# Designing a nanobody against a bacterial UPF0235 protein

The target was A2W26_06695, a bacterial protein of the UPF0235 family. Its binding site combined several strands, a short loop and one face of a helix.

Target sequence: MCVGVRVSPSSSRVEVRGPYGERLKVALSAPPEDNRANHQLEEVLAEWLDVGREQVGVQAGHASRDKVVAFTGIDQAELRTRLERLLRERQERTGAR

Starting nanobody: QVQLVESGGGSVQAGGSLRLSCAASGSTSGIDMMGWYRQAPGKQRELVAAIYTRYPPNYADFVKGRFTISRDNAKNTVYLQMNSLKPEDTAVYYCKAGLLFIESDDPEYTYWGQGTQVTVSS

The two are predicted to dock like this:
């Protein structure tokens, strides 16, 4: 299943930023048109969502700020639950501090 | 199962204001996000503003504080207040409703309105 991602332009921090429309907004250190950004995105999503690297791949938008990321081996409801948890934990880190 | 009806479009001089409305009807309980998108001739559809059940609203960079999205939950209606309009804002404006994080054209998860024309003349 696929998740839409909006990549923030070159950033000093690699982090989830919240929703952007129906998409997940993510800050990366590499420019979005660079293939290193695609690899970085796959790595951090696998880590943040507790899935294997082989389960995550950029499917479309390889040179665009607007990317489509495919996930395998996890159902849609579980993936959405983990995404919501990820965003909630970010809010707690930034709001509580 | 959800119908979205936009209204409030029209013609206005540069610097003017318009308020768009999007009334949602049907089975709205599964909707996480509503938003306004626009499409000018020869361009791809782009996000203007989005409002969520559990997150702060957000805006495209080109909005620069000129537009405000809001919601009246009692009427199941989302509004876009557009101020300081520019000719570059001329487009068809579409209302969208759906689930967060699903990249799908499936009508079970994503609903679009018919669009309303906004024309800003210099």
């Amino acid at each position: 299943m696929c998740v839409g991602v909006r990549v923030s332009p070159s950033s000093s921090r690699v982090e989830v930023r919240g929703p952007y429309g129906e998409r997940l907004k993510v800050a990366l250190s590499a420019p979005p048109e660079d293939n290193r950004a695609n690899h970085q995105l796959e790595e951090v999503l696998a880590e943040w969502l507790d899935v294997g690297r082989e389960q995550v791949g950029v499917q479309a938008g390889h040179a665009s700020r607007d990317k489509v990321v495919a996930f395998t081996g996890i159902d849609q409801a579980e993936l959405r639950t983990r995404l919501e948890r990820l965003l909630r934990e970010r809010q707690e880190r930034t709001g509580a501090r | 199962q959800v119908q979205l009806v936009e209204s409030g479009g029209g013609s206005v001089q540069a610097g003017g204001s318009l308020r768009l409305s999007c009334a949602a009807s049907g089975s709205t309980s599964g909707i996480d996000m509503m938003g306004w998108y626009r499409q000018a001739p020869g361009k791809q559809r782009e996000l203007v503003a989005a409002i969520y059940t559990r997150y702060p609203p957000n805006y495209a960079d080109f909005v620069k504080g000129r537009f405000t999205i809001s919601r009246d939950n009692a009427k199941n209606t989302v509004y876009l207040q557009m101020n300081s309009l520019k000719p570059e804002d001329t487009a068809v404006y579409y209302c969208k409703a759906g689930l967060l994080f699903i990249e799908s054209d499936d009508p079970e998860y994503t609903y679009w309105g018919q669009g309303t024309q906004v024309t800003v003349s210099s």

Nothing was measured experimentally; all structures and binding effects were computational predictions. Residues are numbered sequentially along each chain, not by an antibody scheme.

Initially, the nanobody's CDR2 and nearby framework covered target Pro19 to Glu22, while CDR1 and CDR3 met Arg80 on the target helix. CDR3 also reached the strands. This design was the first running best, and mutations were carried forward only where stated.

1. After phenylalanine 101 to isoleucine and tyrosine 109 to tryptophan, the binder showed a predicted loss in affinity. In CDR3, Phe101 had nestled against target Arg23, Leu24, Leu83 and Leu87 and paired backbones with Glu22. Isoleucine merely grazed Glu22, suggesting a poor fit to this largely hydrophobic pocket. Position 109 lost only a faint contact with target Gln76.

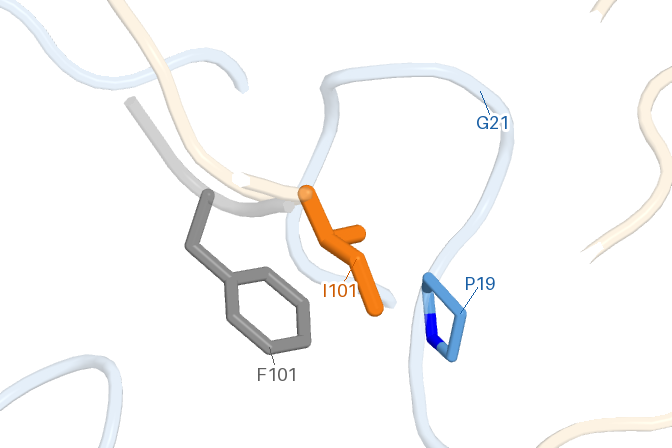
Phenylalanine 101 to isoleucine near target Pro19 and Gly21, with the old binder overlaid on the new pose (old side chain gray, new orange, target residues blue). Only one of the repeated predictions is pictured each time, with dashes for its possible hydrogen bonds; only those that persist from model to model count as bonds in the text.

2. Predicted binding with tyrosine 55 to tryptophan, leucine 100 to arginine and phenylalanine 101 to lysine worsened sharply. CDR2's Tyr55 had rested on target Pro19 and Leu87, and binder Leu100 had hydrogen-bonded through its backbone to target Arg80. No reliable pose emerged, though burying lysine's charge among leucines would plausibly be costly.

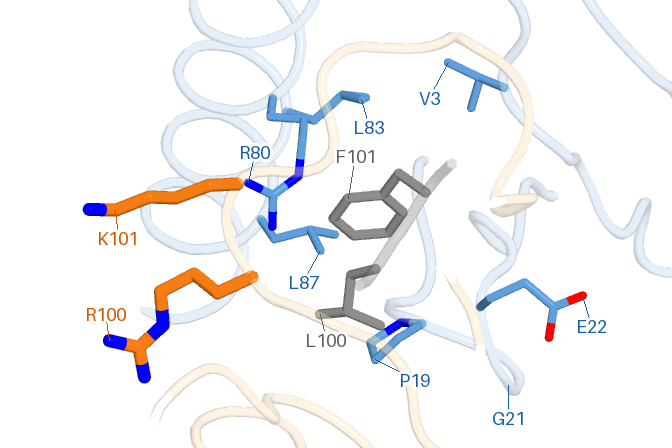
Phenylalanine 101 to lysine and leucine 100 to arginine, overlaid on the earlier pose near target Glu22, Arg80 and Leu83.

3. When leucine 99 to glutamate and glutamate 103 to proline were applied, modelled binding stayed about the same, and neither was kept. In CDR3, Glu99 replaced packing against target Arg80 with a salt bridge. Pro103 still touched target Cys2 but gave up the backbone bond to it, packing with Val3, Gly4 and Val68, and a salt bridge to Arg23. It also removed a negative charge beside target Glu22, so gains and losses may have cancelled.

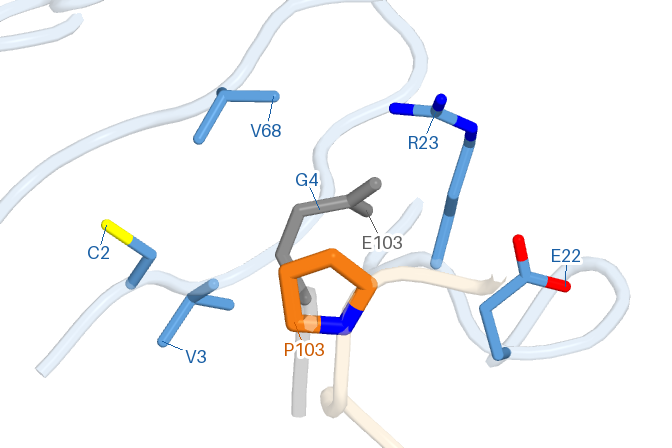
Glutamate 103 to proline beside target Cys2, Glu22 and Arg23.

4. After alanine 50 to leucine, tyrosine 52 to glycine and phenylalanine 101 to tyrosine, predicted affinity fell steeply. In CDR2, Ala50 had skimmed target Gly21, while Tyr52 had covered Pro19 and Gly21 and hydrogen-bonded to the latter's backbone. Glycine has no side chain to do that, but without a dependable pose the cause remained uncertain.

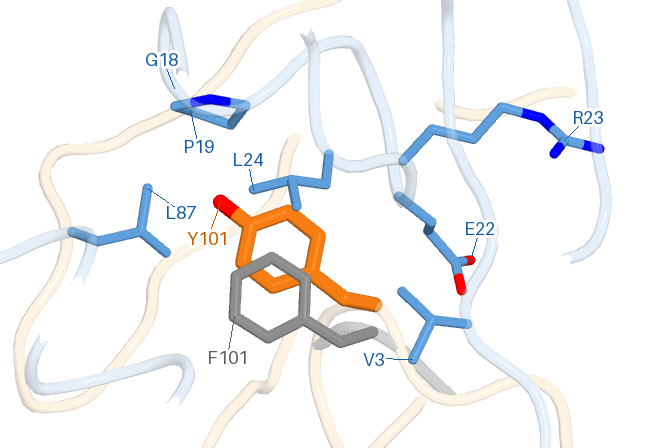
Phenylalanine 101 to tyrosine among target Arg23, Leu24 and Leu87.

5. Computed binding with methionine 33 to tyrosine, tyrosine 52 to tryptophan and leucine 100 to serine worsened greatly. CDR1's Met33 had lain against target Gly21 and Glu22. Two bulkier residues might have crowded that loop, although the mutant could not be placed with confidence.

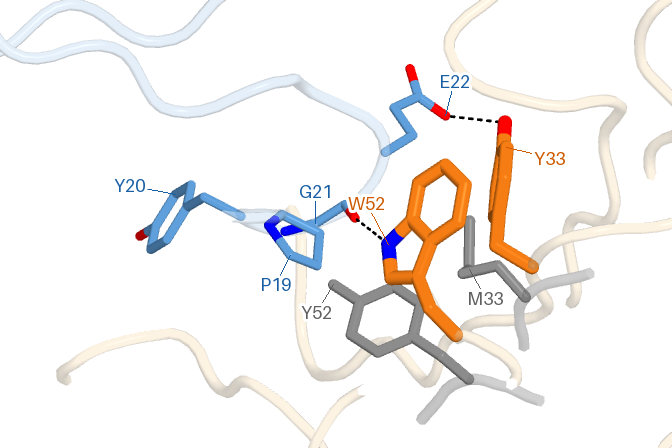
Tyrosine 52 to tryptophan and methionine 33 to tyrosine beside target Pro19 through Glu22.

6. When methionine 33 to arginine, tyrosine 59 to isoleucine and phenylalanine 101 to histidine were applied, the predicted interaction weakened severely. CDR2's Tyr59 had only brushed target Tyr20. Polar histidine may have suited the leucine pocket poorly, but the pose was too uncertain to tell.

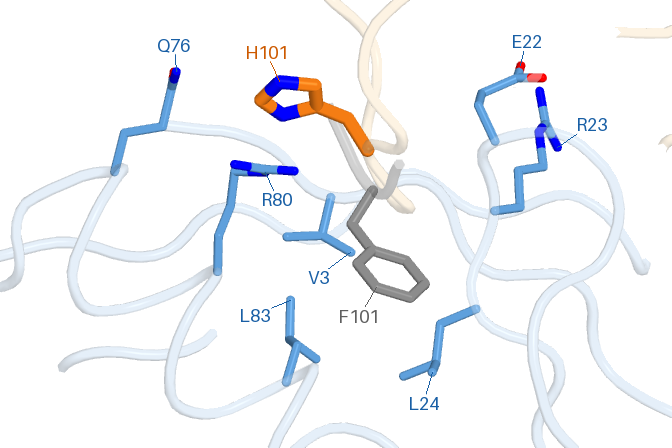
Phenylalanine 101 to histidine, overlaid on the earlier pose near target Arg23, Leu24 and Leu83.

7. After aspartate 32 to glycine, tyrosine 52 to leucine and tyrosine 55 to asparagine, the binder showed a large predicted loss in affinity. CDR1 lost the salt bridge from Asp32 to target Arg80. Leu52 reached target Pro19 but had no hydroxyl to bond with Gly21, and Asn55 only skimmed the helix. All three losses may have mattered.

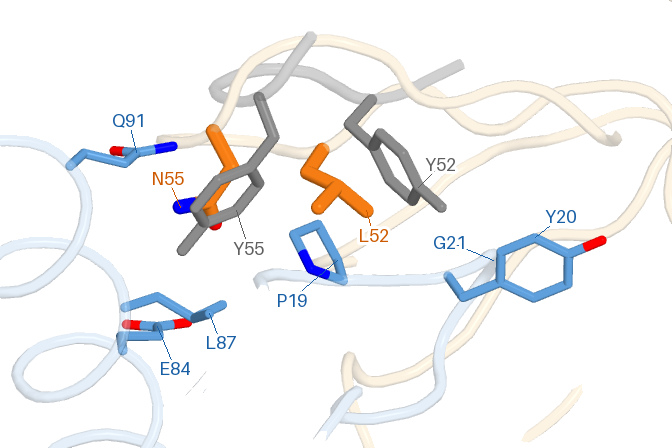
Tyrosine 55 to asparagine and tyrosine 52 to leucine near target Pro19, Gly21 and Leu87.

8. Modelled binding with tyrosine 52 to aspartate and phenylalanine 101 to tyrosine was far weaker. Asp52 hardly reached target Pro19 and lost Gly21. Tyr101 stayed in the pocket, adding a backbone bond to target Gly4 and exchanging Leu83 for Pro19. The missing ring at 52, the extra hydroxyl at 101, or both could have been responsible.

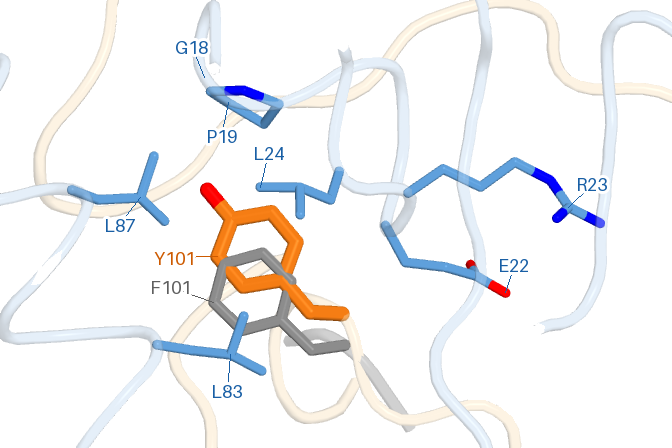
Phenylalanine 101 to tyrosine near target Pro19, Leu24 and Leu83.

9. When tyrosine 55 to asparagine and phenylalanine 101 to methionine were applied, predicted binding weakened drastically. Met101 retained phenylalanine's partners, while Asn55 traded packing on target Leu87 for a hydrogen bond to Gln91. These modest contact changes did not explain so large a drop.

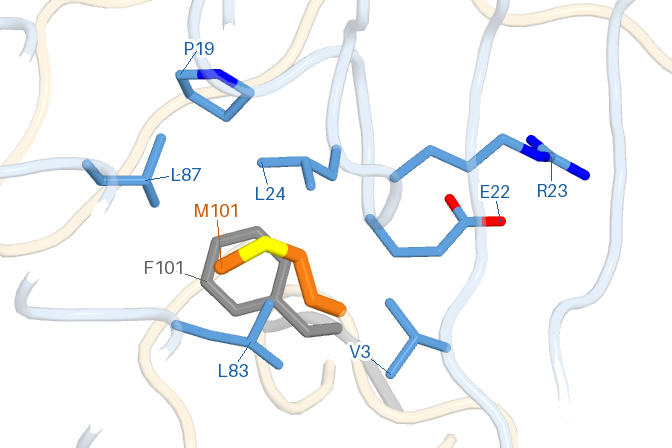
Phenylalanine 101 to methionine among target Leu24, Leu83 and Leu87.

10. After leucine 99 to glycine and phenylalanine 101 to glutamate, computed affinity fell far below the running best. Gly99 lost target Arg80, and the salt bridge from binder Asp32 vanished too. Glu101 made none of the pocket's leucine contacts, probably because a carboxylate is costly to bury.

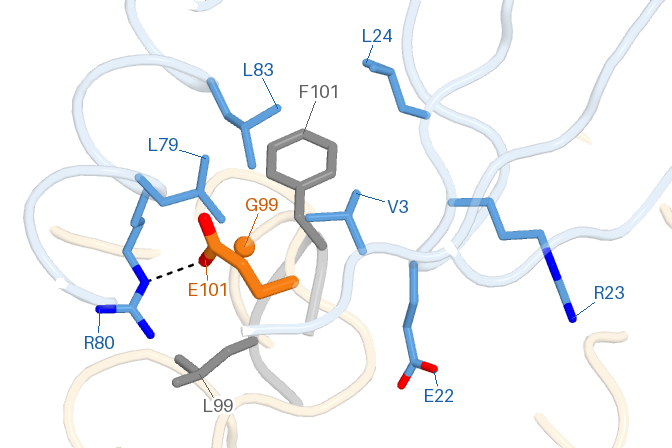
Phenylalanine 101 to glutamate and leucine 99 to glycine near target Glu22, Leu24 and Arg80.

11. Predicted binding with aspartate 32 to glutamine and leucine 100 to alanine worsened. Neutral Gln32 could not form a salt bridge with target Arg80, and Ala100 lost its backbone bond to that residue. Binder Glu103 also let go of target Cys2, suggesting that CDR3 had shifted.

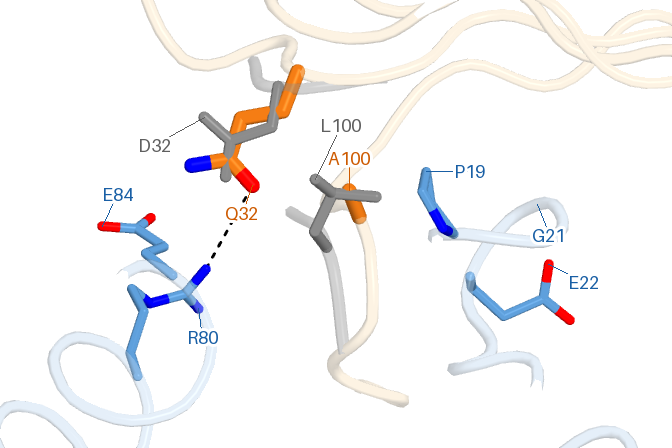
Leucine 100 to alanine and aspartate 32 to glutamine near target Glu22, Arg80 and Glu84.

12. When methionine 33 to asparagine, tyrosine 55 to isoleucine and lysine 96 to arginine were applied, the modelled interaction weakened greatly. CDR3's Lys96 had formed a salt bridge with target Glu22. Arginine preserved the charge, but there was no trustworthy pose to show what had failed.

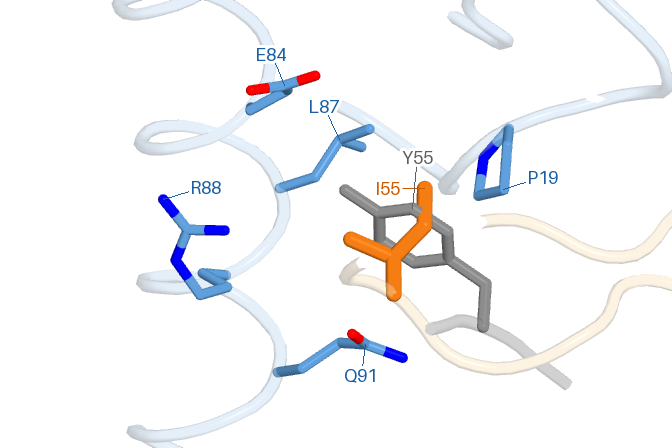
Tyrosine 55 to isoleucine near target Pro19, Leu87 and Gln91.

13. After methionine 33 to leucine, tyrosine 52 to alanine and isoleucine 102 to tyrosine, predicted affinity declined. Leu33 kept methionine's contacts, whereas Ala52 lost its hold on the target, a plausible cost. In CDR3, Tyr102 kept target Gln76 but exchanged Arg80 for Met1, and neighboring Glu103 lost its salt bridge to target Arg23.

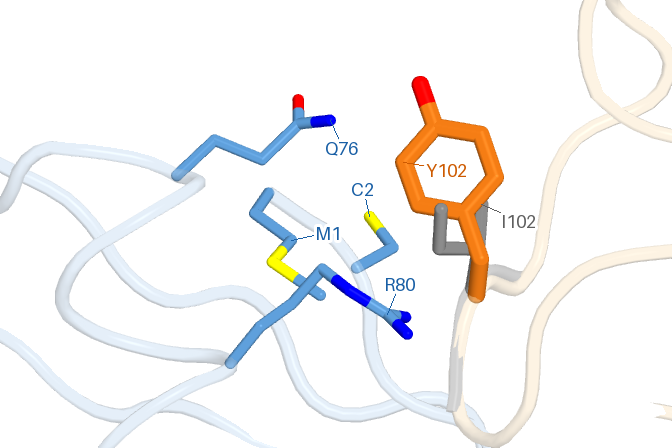
Isoleucine 102 to tyrosine near target Met1, Gln76 and Arg80.

14. Computed binding with leucine 100 to glutamate and isoleucine 102 to tryptophan deteriorated sharply. Glu100 lost the backbone bond to target Arg80 and sat near Glu84, probably repelling it. Bulky Trp102 lay against target Arg80, Leu83 and Glu84, and binder Asp32 lost its salt bridge.

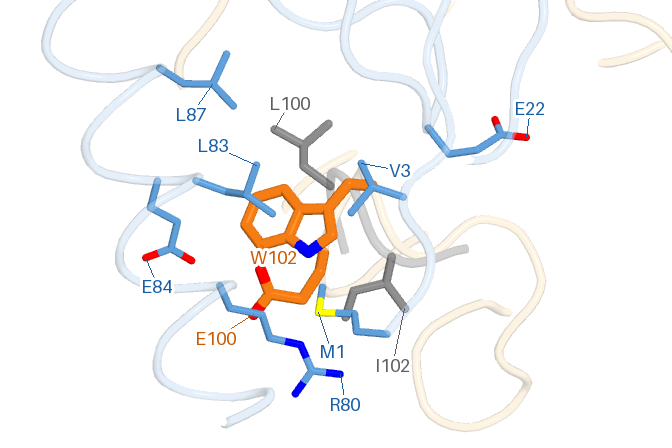
Isoleucine 102 to tryptophan and leucine 100 to glutamate near target Arg80, Leu83 and Glu84, with the old binder overlaid on the new pose.

15. When methionine 33 to lysine, lysine 96 to proline and glutamate 103 to asparagine were applied, predicted binding weakened severely. Lys33 only grazed the target loop, while Pro96 and Asn103 made no lasting contact. Target Glu22 lost both its salt bridge and its backbone pairing with binder Phe101, perhaps because proline distorted the base of CDR3.

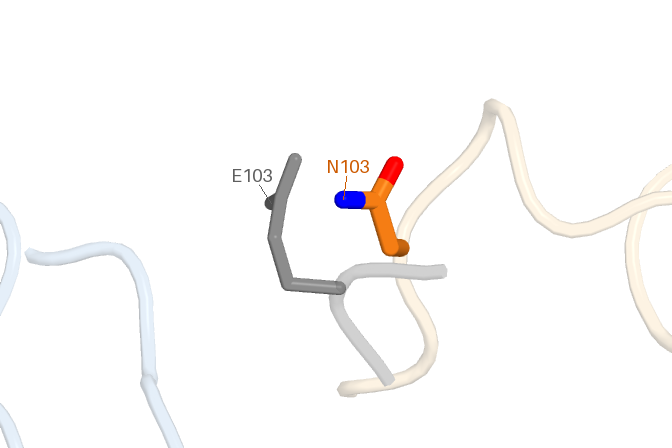
Glutamate 103 to asparagine, with the old binder overlaid on the new pose and no target residue close enough to draw.

16. After asparagine 58 to serine and glutamate 103 to leucine, the binder showed a predicted gain in affinity and became the running best. CDR2's Ser58 preserved the bond to target Pro19's backbone and the packing on Tyr20. Leu103 gave up target Cys2 and Arg23 but still lay against Val3, Gly4 and Val68. Leucine plausibly suited those valines while removing repulsion from target Glu22, though the two mutations were not tested separately.

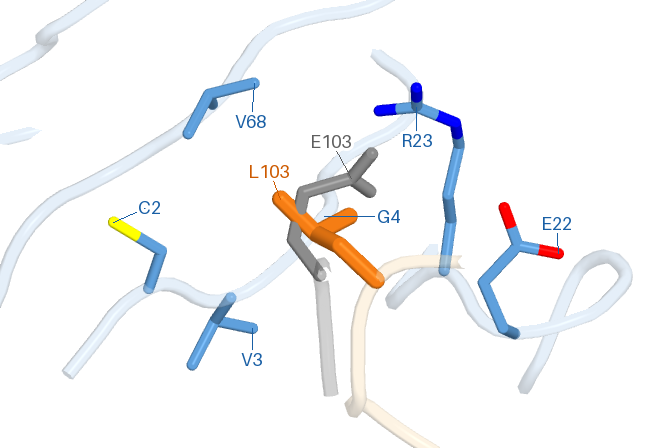
Glutamate 103 to leucine near target Val3, Gly4, Glu22 and Val68.

17. Modelled binding with threonine 28 to isoleucine, aspartate 32 to glutamate and leucine 99 to methionine improved on mutant 16, and all three were kept. Glu32 maintained the salt bridge to target Arg80, still near the like charge of Glu84. Flexible Met99 settled against Arg80, which Leu99 had only brushed in the running best, and binder Phe101 gained a backbone bond to target Gly4. Either might have helped. CDR1's position 28 made no steady contact before or after.

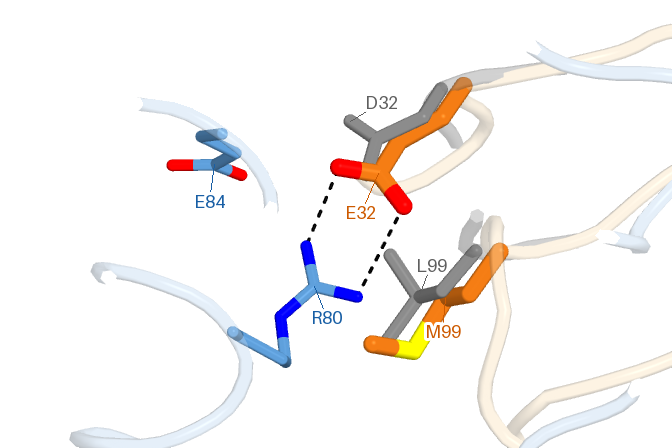
Aspartate 32 to glutamate and leucine 99 to methionine beside target Arg80 and Glu84.

Mutant 17 was the best design overall, with stronger predicted binding than the start. It carried Ile28, Glu32, Ser58, Met99 and Leu103.

Final nanobody: QVQLVESGGGSVQAGGSLRLSCAASGSISGIEMMGWYRQAPGKQRELVAAIYTRYPPSYADFVKGRFTISRDNAKNTVYLQMNSLKPEDTAVYYCKAGMLFILSDDPEYTYWGQGTQVTVSS

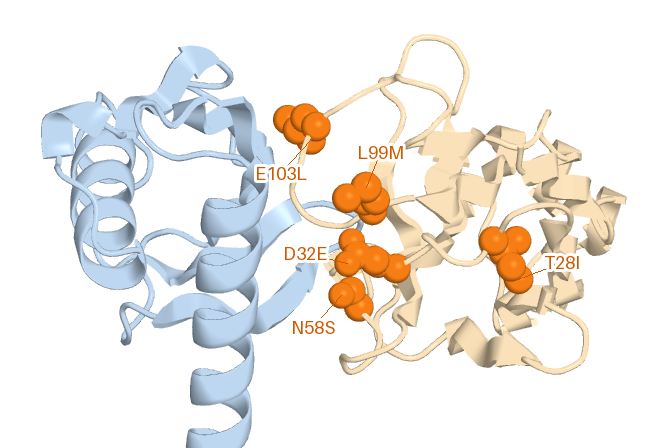
The final complex, with the target pale blue, the binder pale orange and side chains that differ from the start as orange spheres.

Because mutations always came in groups, each position's preferences were inferred. The predictions favored a binder anchored by Phe101 among target Leu24, Leu83 and Leu87, with Tyr52 and Tyr55 around target Pro19. They favored keeping binder Met33 against the loop, Tyr37 and Lys96 as polar partners for target Glu22, and a small hydrogen-bonding residue at 58. Around target Arg80, the preferred binder had an acid at 32, methionine at 99, leucine at 100 and isoleucine at 102, while hydrophobic Leu103 faced the target's strand valines.

The predictions argued against removing the charge at binder positions 32 or 96, placing an acid at 100 or putting large rings at 102. Above all, they favored leaving binder Phe101, Tyr52 and Tyr55 alone: every mutant that replaced one, even with another aromatic residue, fared worse.